Client: The target is a Penicillium serine aminopeptidase S33 domain-containing protein: MSFGGTVSACSAAVDRRPKAVVMVCPLFSYVQPHKADKAYALLIKDRVSQLRKNEPLSIAPFTPKGDNPIGMGGAGGPGGIEAYNLMKAASELGHTDYRDRLTLQTYQKLAMFRPMEYMNMVKAPVMMIIPELDDISPVSEQREALSRVKGFKREYLAKGKGHLNIATGDGSAEMVAATVDFLEATLEGTLE

The starting nanobody, numbered sequentially along its chain, is: QVQLQESGGGLVQAGGSLRLSCAASGRTRSILIMGWFRQAPGKEREFVAAILPRNGFTYDADSVKGRFAISRDNAKNTVYLQMNSLKPEDTAVYYCAAQDGYSPVRYPEDYDYWGQGTQVTVSS

Backbone model:
């Protein structure tokens, strides 16, 4: 799901043991282009500061307005506001192990991740589940990524769903049933 | 490339039963989802029921839940709609439809193949 979907696909780009890849709302963009140079400068400054034995800088991934403060992760918009509200609600549950911040070095590693470039190397059958209203992972980027897969592929468009509600509520059992059918067809060798 | 042929329509009294059949031919292995829709005069096409033939998962519209049952016979490439406790408001042309993709079952625009329809008339 999301970042995990693209990690799974990139693993299958070189590892031939997986029988199939199912990606749910996969995330392909990790840096907003218009903020990239400023974000990279800050990331380098933080790394240099750590060499001087200072603590790593951490930031919240979403502001109350749904924006990413340094332009890393997601494209912004209503999904970003929903993500902020979800993280705030999780924090308010009072679980002591919950963290609402990420280090800048985590964002540095994500900025170097280029999953779009590996999609054409995936040979295993691919199913991509795309939320129709996804504004965290642009639908156009998910479709572009699927178009680069050279082997067997299928799209499932989850109508009325966003990035965060794709696995819950109305229509989610239908999505799961379609996913199970794809996996069974793959294992039986009956994909067409 | 896929042809769908409905049968089993006709006239029936309220409270009665009918079984509709939809036989698929041609590239039937490409079919992933089969469904039934209906259209009454002056109304839009309405989802009735669908099935994933491989695993037997079924979906029913709320308006027919408990009265209609979709089933399959994969050896014959045929799906059935068992219609029980029929009401005058069930009167419509019933269409069989199929998808060769994985799209939500309730939207007619996601179905790639359609039969010509069979008339069901329920008299009061």
């Amino acid at each position: 799901m999301s970042f995990g979907g693209t990690v799974s696909a990139c693993s299958a780009a070189v590892d031939r043991r997986p029988k199939a890849v199912v990606m749910v709302c996969p995330l392909f963009s990790y840096v907003q282009p218009h903020k990239a140079d400023k974000a990279y400068a800050l990331l380098i400054k933080d790394r240099v500061s750590q060499l001087r034995k200072n603590e790593p800088l951490s930031i919240a991934p979403f502001t109350p307005k749904g924006d990413n403060p340094i332009g890393m992760g997601g494209a912004g918009g209503p999904g970003g506001i929903e993500a902020y509200n979800l993280m705030k609600a999780a924090s308010e549950l009072g679980h002591t192990d919950y963290r609402d911040r990420l280090t800048l070095q985590t964002y540095q590693k994500l900025a170097m991740f280029r999953p779009m470039e590996y999609m054409n190397m995936v040979k295993a059958p691919v199913m991509m589940i795309i939320p129709e209203l996804d504004d965290i992972s642009p639908v156009s980027e998910q479709r572009e990524a699927l178009s680069r897969v050279k082997g067997f592929k299928r799209e499932y468009l989850a109508k009325g769903k966003g990035h965060l509600n794709i696995a819950t509520g109305d229509g989610s059992a239908e999505m799961v049933a379609a996913t199970v059918d794809f996996l069974e067809a793959t294992l039986e060798g009956t994909l067409e | 490339q896929v042809q769908l042929q409905e049968s089993g329509g006709g006239l029936v009294q309220a409270g009665g039963s009918l079984r509709l059949s939809c036989a698929a031919s041609g590239r039937t292995r490409s079919i992933l989802i089969m469904g039934w829709f209906r259209q009454a005069p002056g109304k839009e096409r309405e989802f009735v029921a669908a099935i994933l033939p491989r695993n037997g998962f079924t979906y029913d519209a709320d308006s027919v839940k408990g009265r209609f049952a979709i089933s399959r016979d994969n050896a014959k490439n045929t799906v059935y709609l068992q219609m029980n406790s029929l009401k005058p408001e069930d009167t419509a042309v019933y269409y069989c439809a199929a998808q060769d993709g994985y799209s939500p079952v309730r939207y007619p625009e996601d179905y790639d193949y359609w039969g010509q329809g069979t008339q069901v008339t329920v008299s009061s």

Consultant: All structures and binding outcomes here are computed predictions, not measurements.

Client: The first round edits the binder with Y102E and R106H. Y102 packs against target M127, R154, A178, D181 and F182, hydrogen-bonding to D181 and the F182 backbone. R106 grazes target D170 and E174. Is the binder predicted to attach better?

Consultant: No, far less well, and no reliable pose emerges. Glutamate probably suits that partly greasy site beside an aspartate poorly, though R106H may contribute.

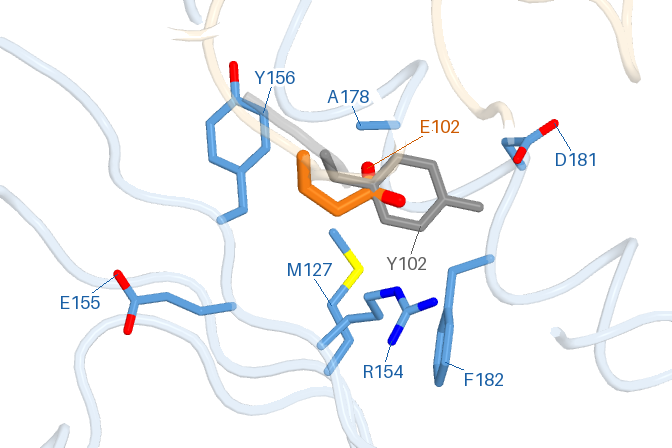
Y102E overlaid on the earlier pose near target M127, R154, D181 and F182, with the old side chain gray, the new orange and the target blue. Throughout, dashed lines are the polar contacts of just the one model drawn; a bond that most other predictions lack is treated as absent in the text.

Client: Do Y102V and P104H strengthen or weaken the modelled complex? Y102 fills that same site, and P104 rests on target Y156.

Consultant: They weaken it greatly, leaving the binder's placement uncertain. Valine lacks tyrosine's reach and hydroxyl, a plausible cause that cannot be separated from the histidine's effect.

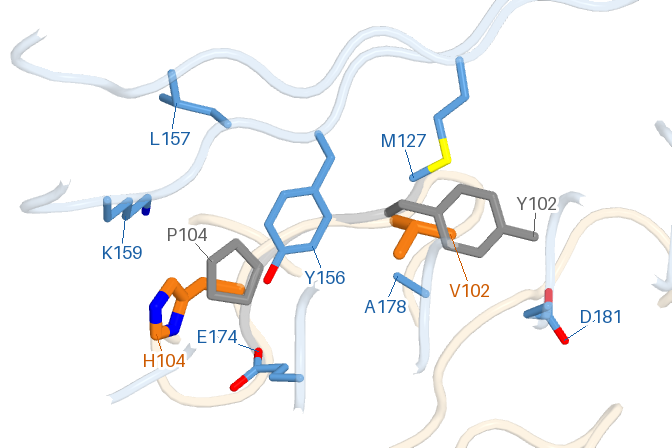
Y102V and P104H overlaid on the earlier pose near target M127, Y156 and D181.

Client: S30 brushes target E192, while G101 has no steady partner. Is the S30R, G101R variant predicted to bind worse?

Consultant: No, better, so it becomes the template for further edits. Binder R30 still only brushes target E192, and R101 makes no lasting contact. The contacts don't explain the gain, though extra positive charge may suit this acidic surface.

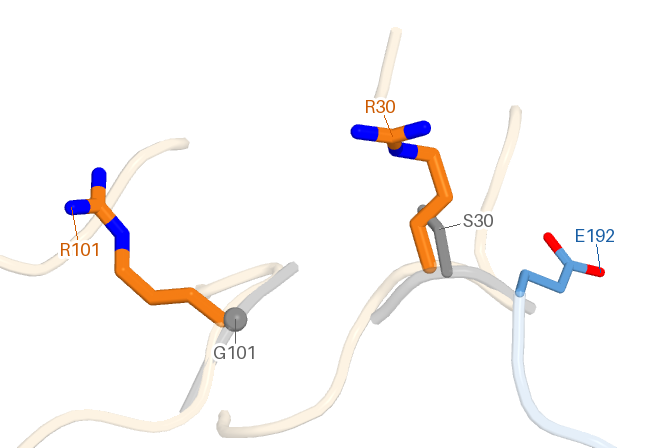
S30R and G101R with target E192.

Client: Next come R29Y, R54T and Y107M. R29 and R54 form salt bridges with target E192 and D181 respectively, and Y107 lies against target K159. True or false: predicted binding stays about equal?

Consultant: False; it is far worse. Binder T54 hydrogen-bonds to target D181, but both bridges vanish, and binder Y29 and M107 lose steady contact. The new hydrogen bonds apparently cannot make up the difference.

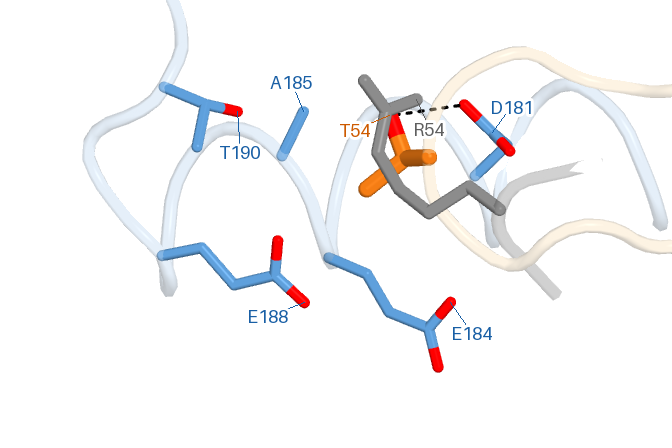
R54T near target D181, E184 and A185.

Client: V105 packs against target E174 and hydrogen-bonds to it through its own backbone, while D110 pairs with target K159. Say whether V105Q with D110Q raises predicted binding.

Consultant: It lowers it. Binder Q105 keeps the packing without the hydrogen bond, and Q110 hardly reaches target K159. Losing that bond and the salt bridge is the likely cost.

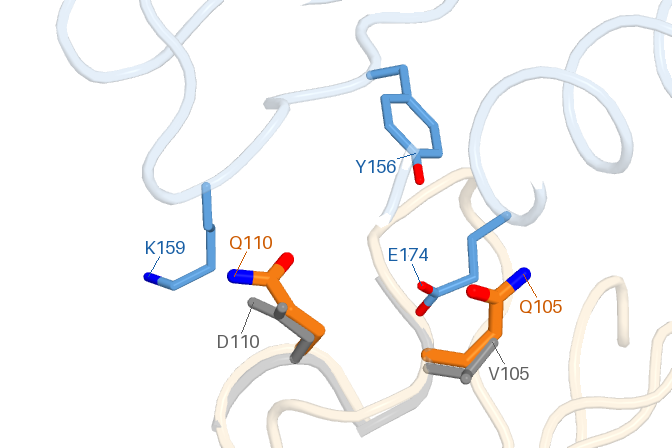
V105Q and D110Q near target Y156, K159 and E174.

Client: I31 has no stable contact, F57 covers target A177, and Y107 meets target K159. After I31L, F57Y and Y107S, is attachment expected to improve?

Consultant: No, it is much poorer, with no dependable pose. Serine may give up useful packing, or the added hydroxyl at binder position 57 may fit badly against the target helix.

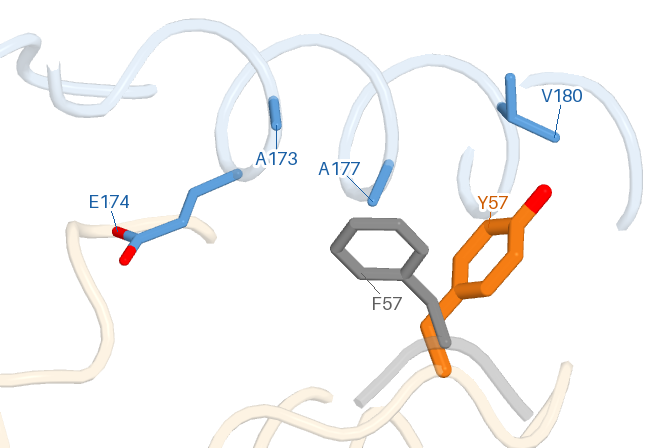
F57Y near target A173, E174, A177 and V180.

Client: Do I31L and P104T strengthen or weaken the predicted complex? I31 lacks a regular partner, and P104 sits on target Y156.

Consultant: They weaken it. Binder T104 hydrogen-bonds to the target K159 backbone, but the Y156 packing goes, as does a salt bridge from binder R106 to target D170. L31 stays unengaged. The trade seems unfavorable here.

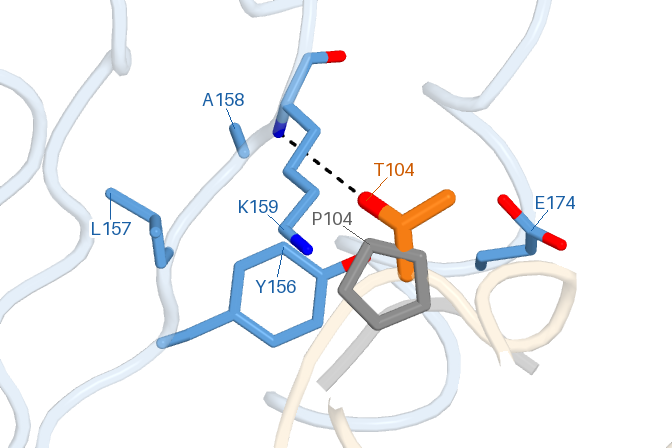
P104T near target Y156, L157 and K159.

Client: L52 touches target A177, Y102 occupies its site around target F182, and R106 bridges to target D170 and E174. Is the L52W, Y102I, R106N variant computed to bind worse than the template?

Consultant: Yes, far worse, and it cannot be placed reliably. Tryptophan's bulk, the missing tyrosine ring and the lost charge could each be responsible.

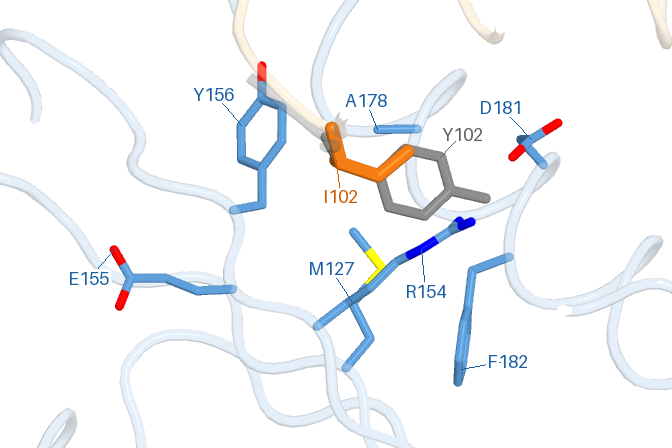
Y102I near target M127, R154, D181 and F182.

Client: Now take F57L, Y59D and R106E. F57 contacts target A177, Y59 contacts target E174, and R106 pairs with target D170 and E174. Is it true that modelled binding matches the template's?

Consultant: No, it falls sharply, without a convincing pose. Two new acids near the target's own probably cause repulsion.

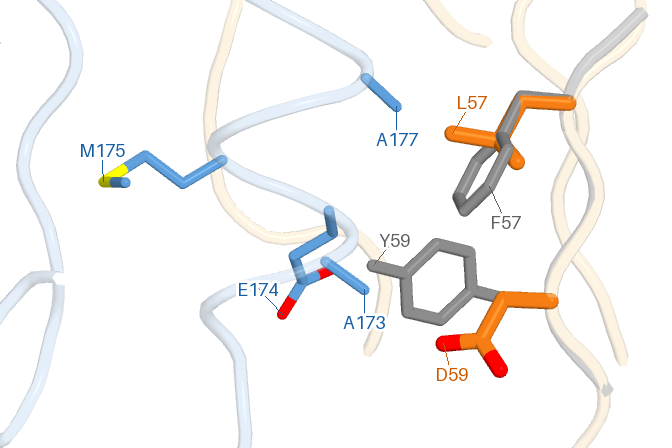
F57L and Y59D overlaid on the earlier pose near target A173, E174 and A177.

Client: L32 skims target R154 and D181, while R54 bridges to target D181 and packs against A185. Do L32V and R54K raise predicted binding?

Consultant: They lower it greatly. Binder V32 loses contact, and K54 only grazes target D181, A185 and T190. Binder Y102 also loses its bond to the target F182 backbone. Charge alone may not replace arginine's broad hydrogen-bonding tip, although L32V could share the blame.

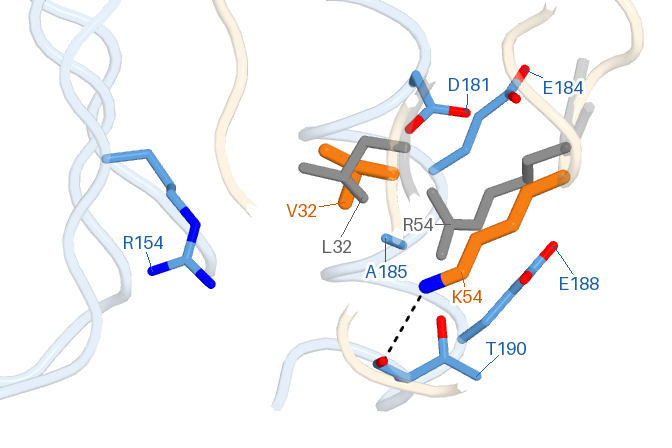
R54K and L32V near target R154, D181 and A185.

Client: S103 lightly touches target Y156, and P104 packs against it. With S103T and P104T, does the modelled binder attach better?

Consultant: No, less well. The threonines hydrogen-bond to the target backbone at L157 and K159, but the Y156 packing and binder R106's bridge to target D170 disappear. Those losses may outweigh the new bonds.

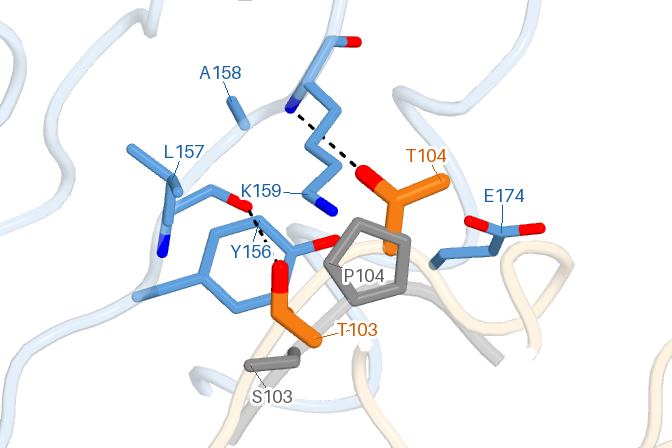
P104T and S103T near target Y156, L157 and K159.

Client: Y59 leans on target E174, and D100 just reaches target R154. Do Y59M and D100A strengthen or weaken the computed complex?

Consultant: They strengthen it, and both enter the template. The new residues make much the same contacts, so the cause is unclear. Removing an acid near an acidic target might help, as might methionine's flexibility.

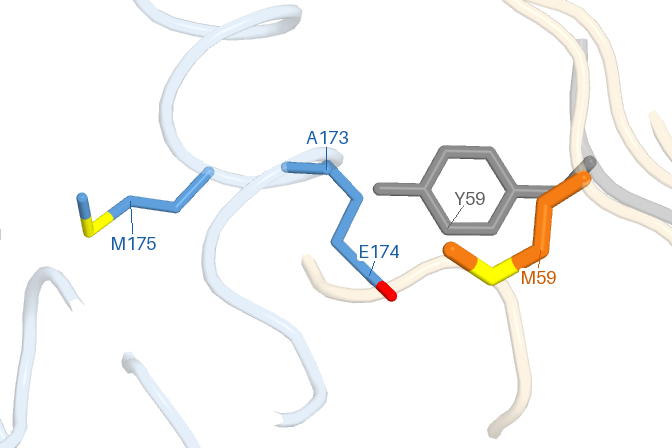
Y59M near target A173, E174 and M175.

Client: N55 hydrogen-bonds to the target A177 backbone, and Y107 rests against target K159. Is the N55T, Y107F variant a worse binder in the predictions?

Consultant: No, about equivalent, so the template stays. Binder T55 packs against target D181 instead, and F107 keeps the lysine contact, suggesting that the hydroxyl at 107 is dispensable here.

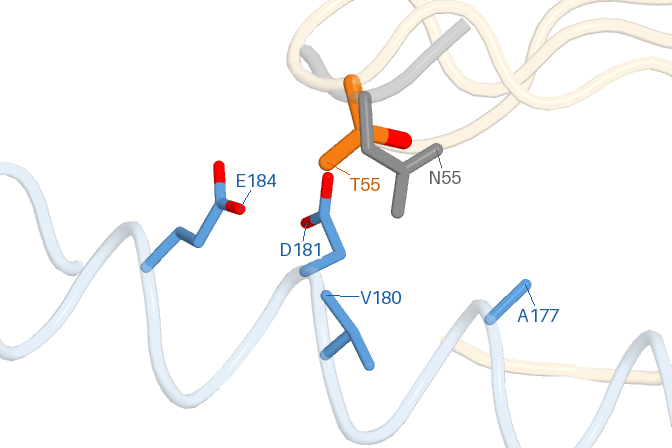
N55T near target A177, V180 and D181.

Client: Consider R29Q, P104T and R106A. R29 bridges to target E192, P104 meets target Y156, and R106 now only brushes target E174. True or false: expected binding is about unchanged?

Consultant: False; it is much worse. Binder T104 bonds to the target backbone at L157 and K159, but binder Q29 loses the bridge, A106 disengages, and M59 leaves target E174. Removing two arginines plausibly costs attraction to this acidic surface.

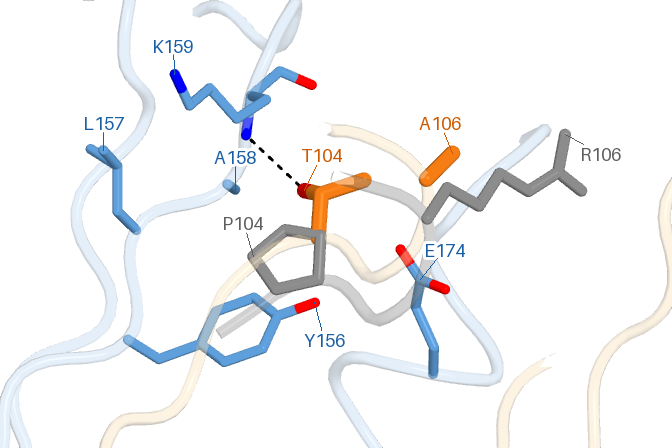
P104T and R106A near target L157, K159 and E174.

Client: L52 sits on target A177, while R54 pairs with target D181 and E188 and touches A185. Say whether L52I with R54Y raises computed binding.

Consultant: It lowers it steeply, and no trustworthy pose remains. Tyrosine cannot form those salt bridges, a likely cause, though isoleucine's different branching may also matter.

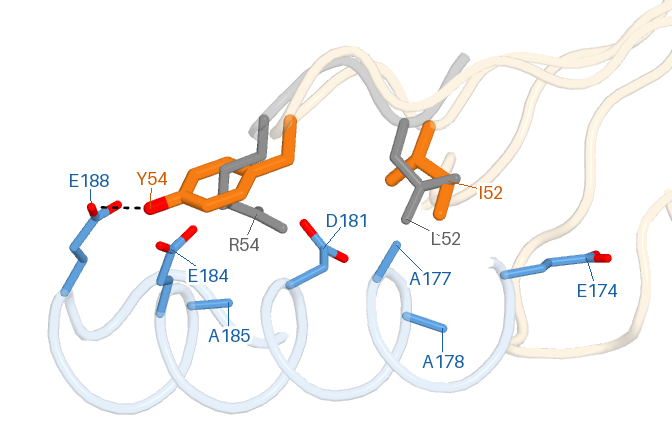
R54Y and L52I near target A177, D181 and E188.

Client: Q99 has no steady contact, P104 lies on target Y156, and D110 bridges to target K159. After Q99K, P104T and D110E, is the binder predicted to attach better?

Consultant: Yes, and all three join the template. Binder T104 and Y102 form backbone-to-backbone hydrogen bonds with target L157, and T104 also bonds to the target K159 backbone. Binder E110 keeps the bridge and adds packing, while K99 stays unengaged. Strand pairing and glutamate's reach may help, but P104T also appears in losing variants, so any benefit seems to depend on context.

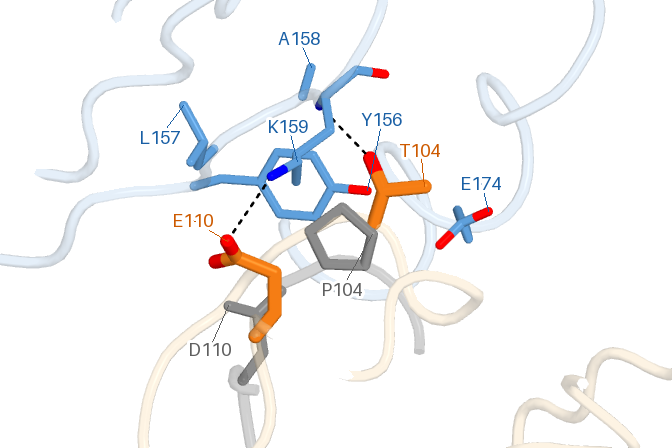
P104T and D110E near target Y156, L157 and K159.

Client: Do N55P and Y107F strengthen or weaken the modelled complex? N55 bonds to the target A177 backbone, and Y107 contacts target K159.

Consultant: They weaken it greatly. Binder F107 keeps its contact, but P55 has none, and binder Y102 loses packing against target M127 and D181. Since Y107F is tolerated alongside N55T, suspicion falls on proline, which donates no hydrogen bond and constrains the loop.

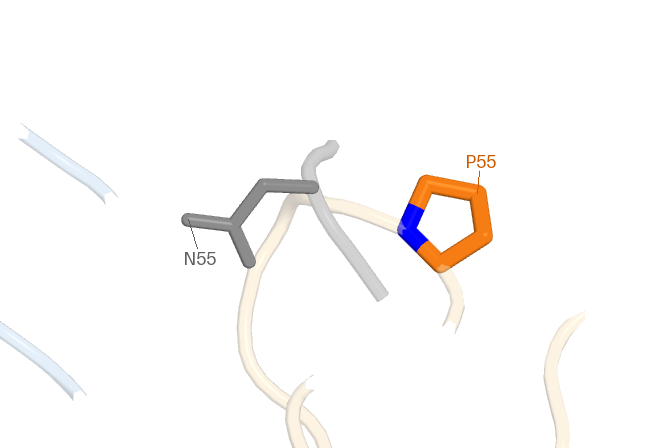
N55P, with the old binder overlaid on the new pose.

Client: M59, S103 and Y107 pack against target E174, L157 and K159 respectively. Is the M59Y, S103T, Y107E variant expected to bind worse?

Consultant: Yes, far worse, with no credible pose to explain why. Glutamate may be a poor substitute for a ring lying along the target lysine, but no edit is isolated.

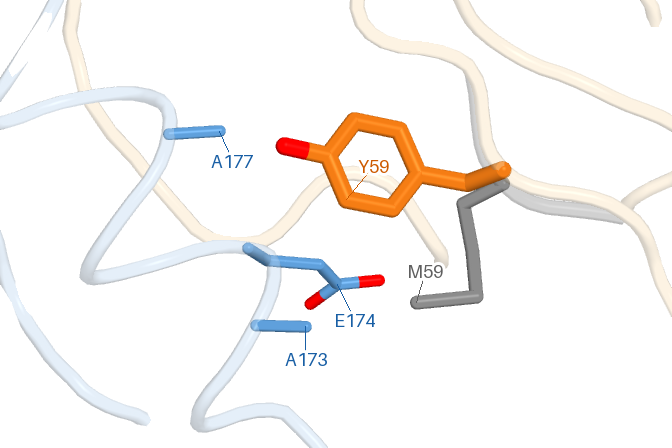
M59Y near target A173, E174 and A177.

Client: Which design comes out best overall?

Consultant: The template carrying S30R, Y59M, Q99K, D100A, G101R, P104T and D110E. It has a confidently modelled interface and is predicted to bind far better than the start: QVQLQESGGGLVQAGGSLRLSCAASGRTRRILIMGWFRQAPGKEREFVAAILPRNGFTMDADSVKGRFAISRDNAKNTVYLQMNSLKPEDTAVYYCAAKARYSTVRYPEEYDYWGQGTQVTVSS

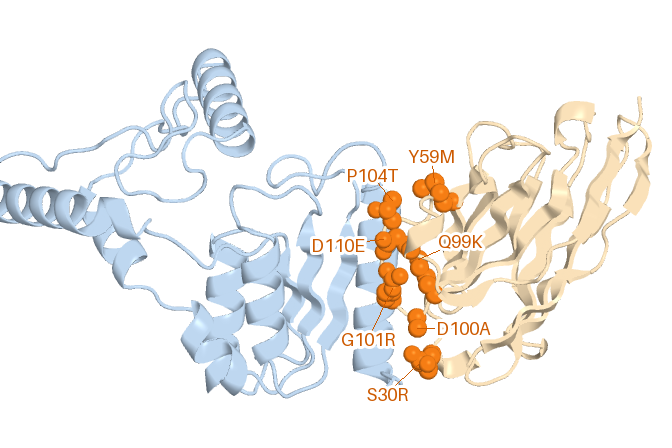
The final complex, with the target pale blue, the binder pale orange and side chains that differ from the start as orange spheres.

Client: What does this target want from a binder?

Consultant: The predictions favor tyrosine at binder position 102, packing between the target's strands and helix and hydrogen-bonding to target D181 and F182. Along that helix, they favor binder R54 for pairing with target D181, hydrophobic side chains at binder positions 52, 57, 59 and 105, and a small polar one at 55. Around target K159, they favor an aromatic ring at binder position 107 and acids at 109 and 110, with T104 bonding to the target backbone in the company of K99 and E110.

Every predicted gain also makes the binder more positive while keeping its bridge to target K159. Avoid replacing binder Y102 or R54, stripping arginine from 29 or 106, placing acids near target E174, or putting proline at binder position 55. Because the edits come in groups, these single-position preferences remain inferences.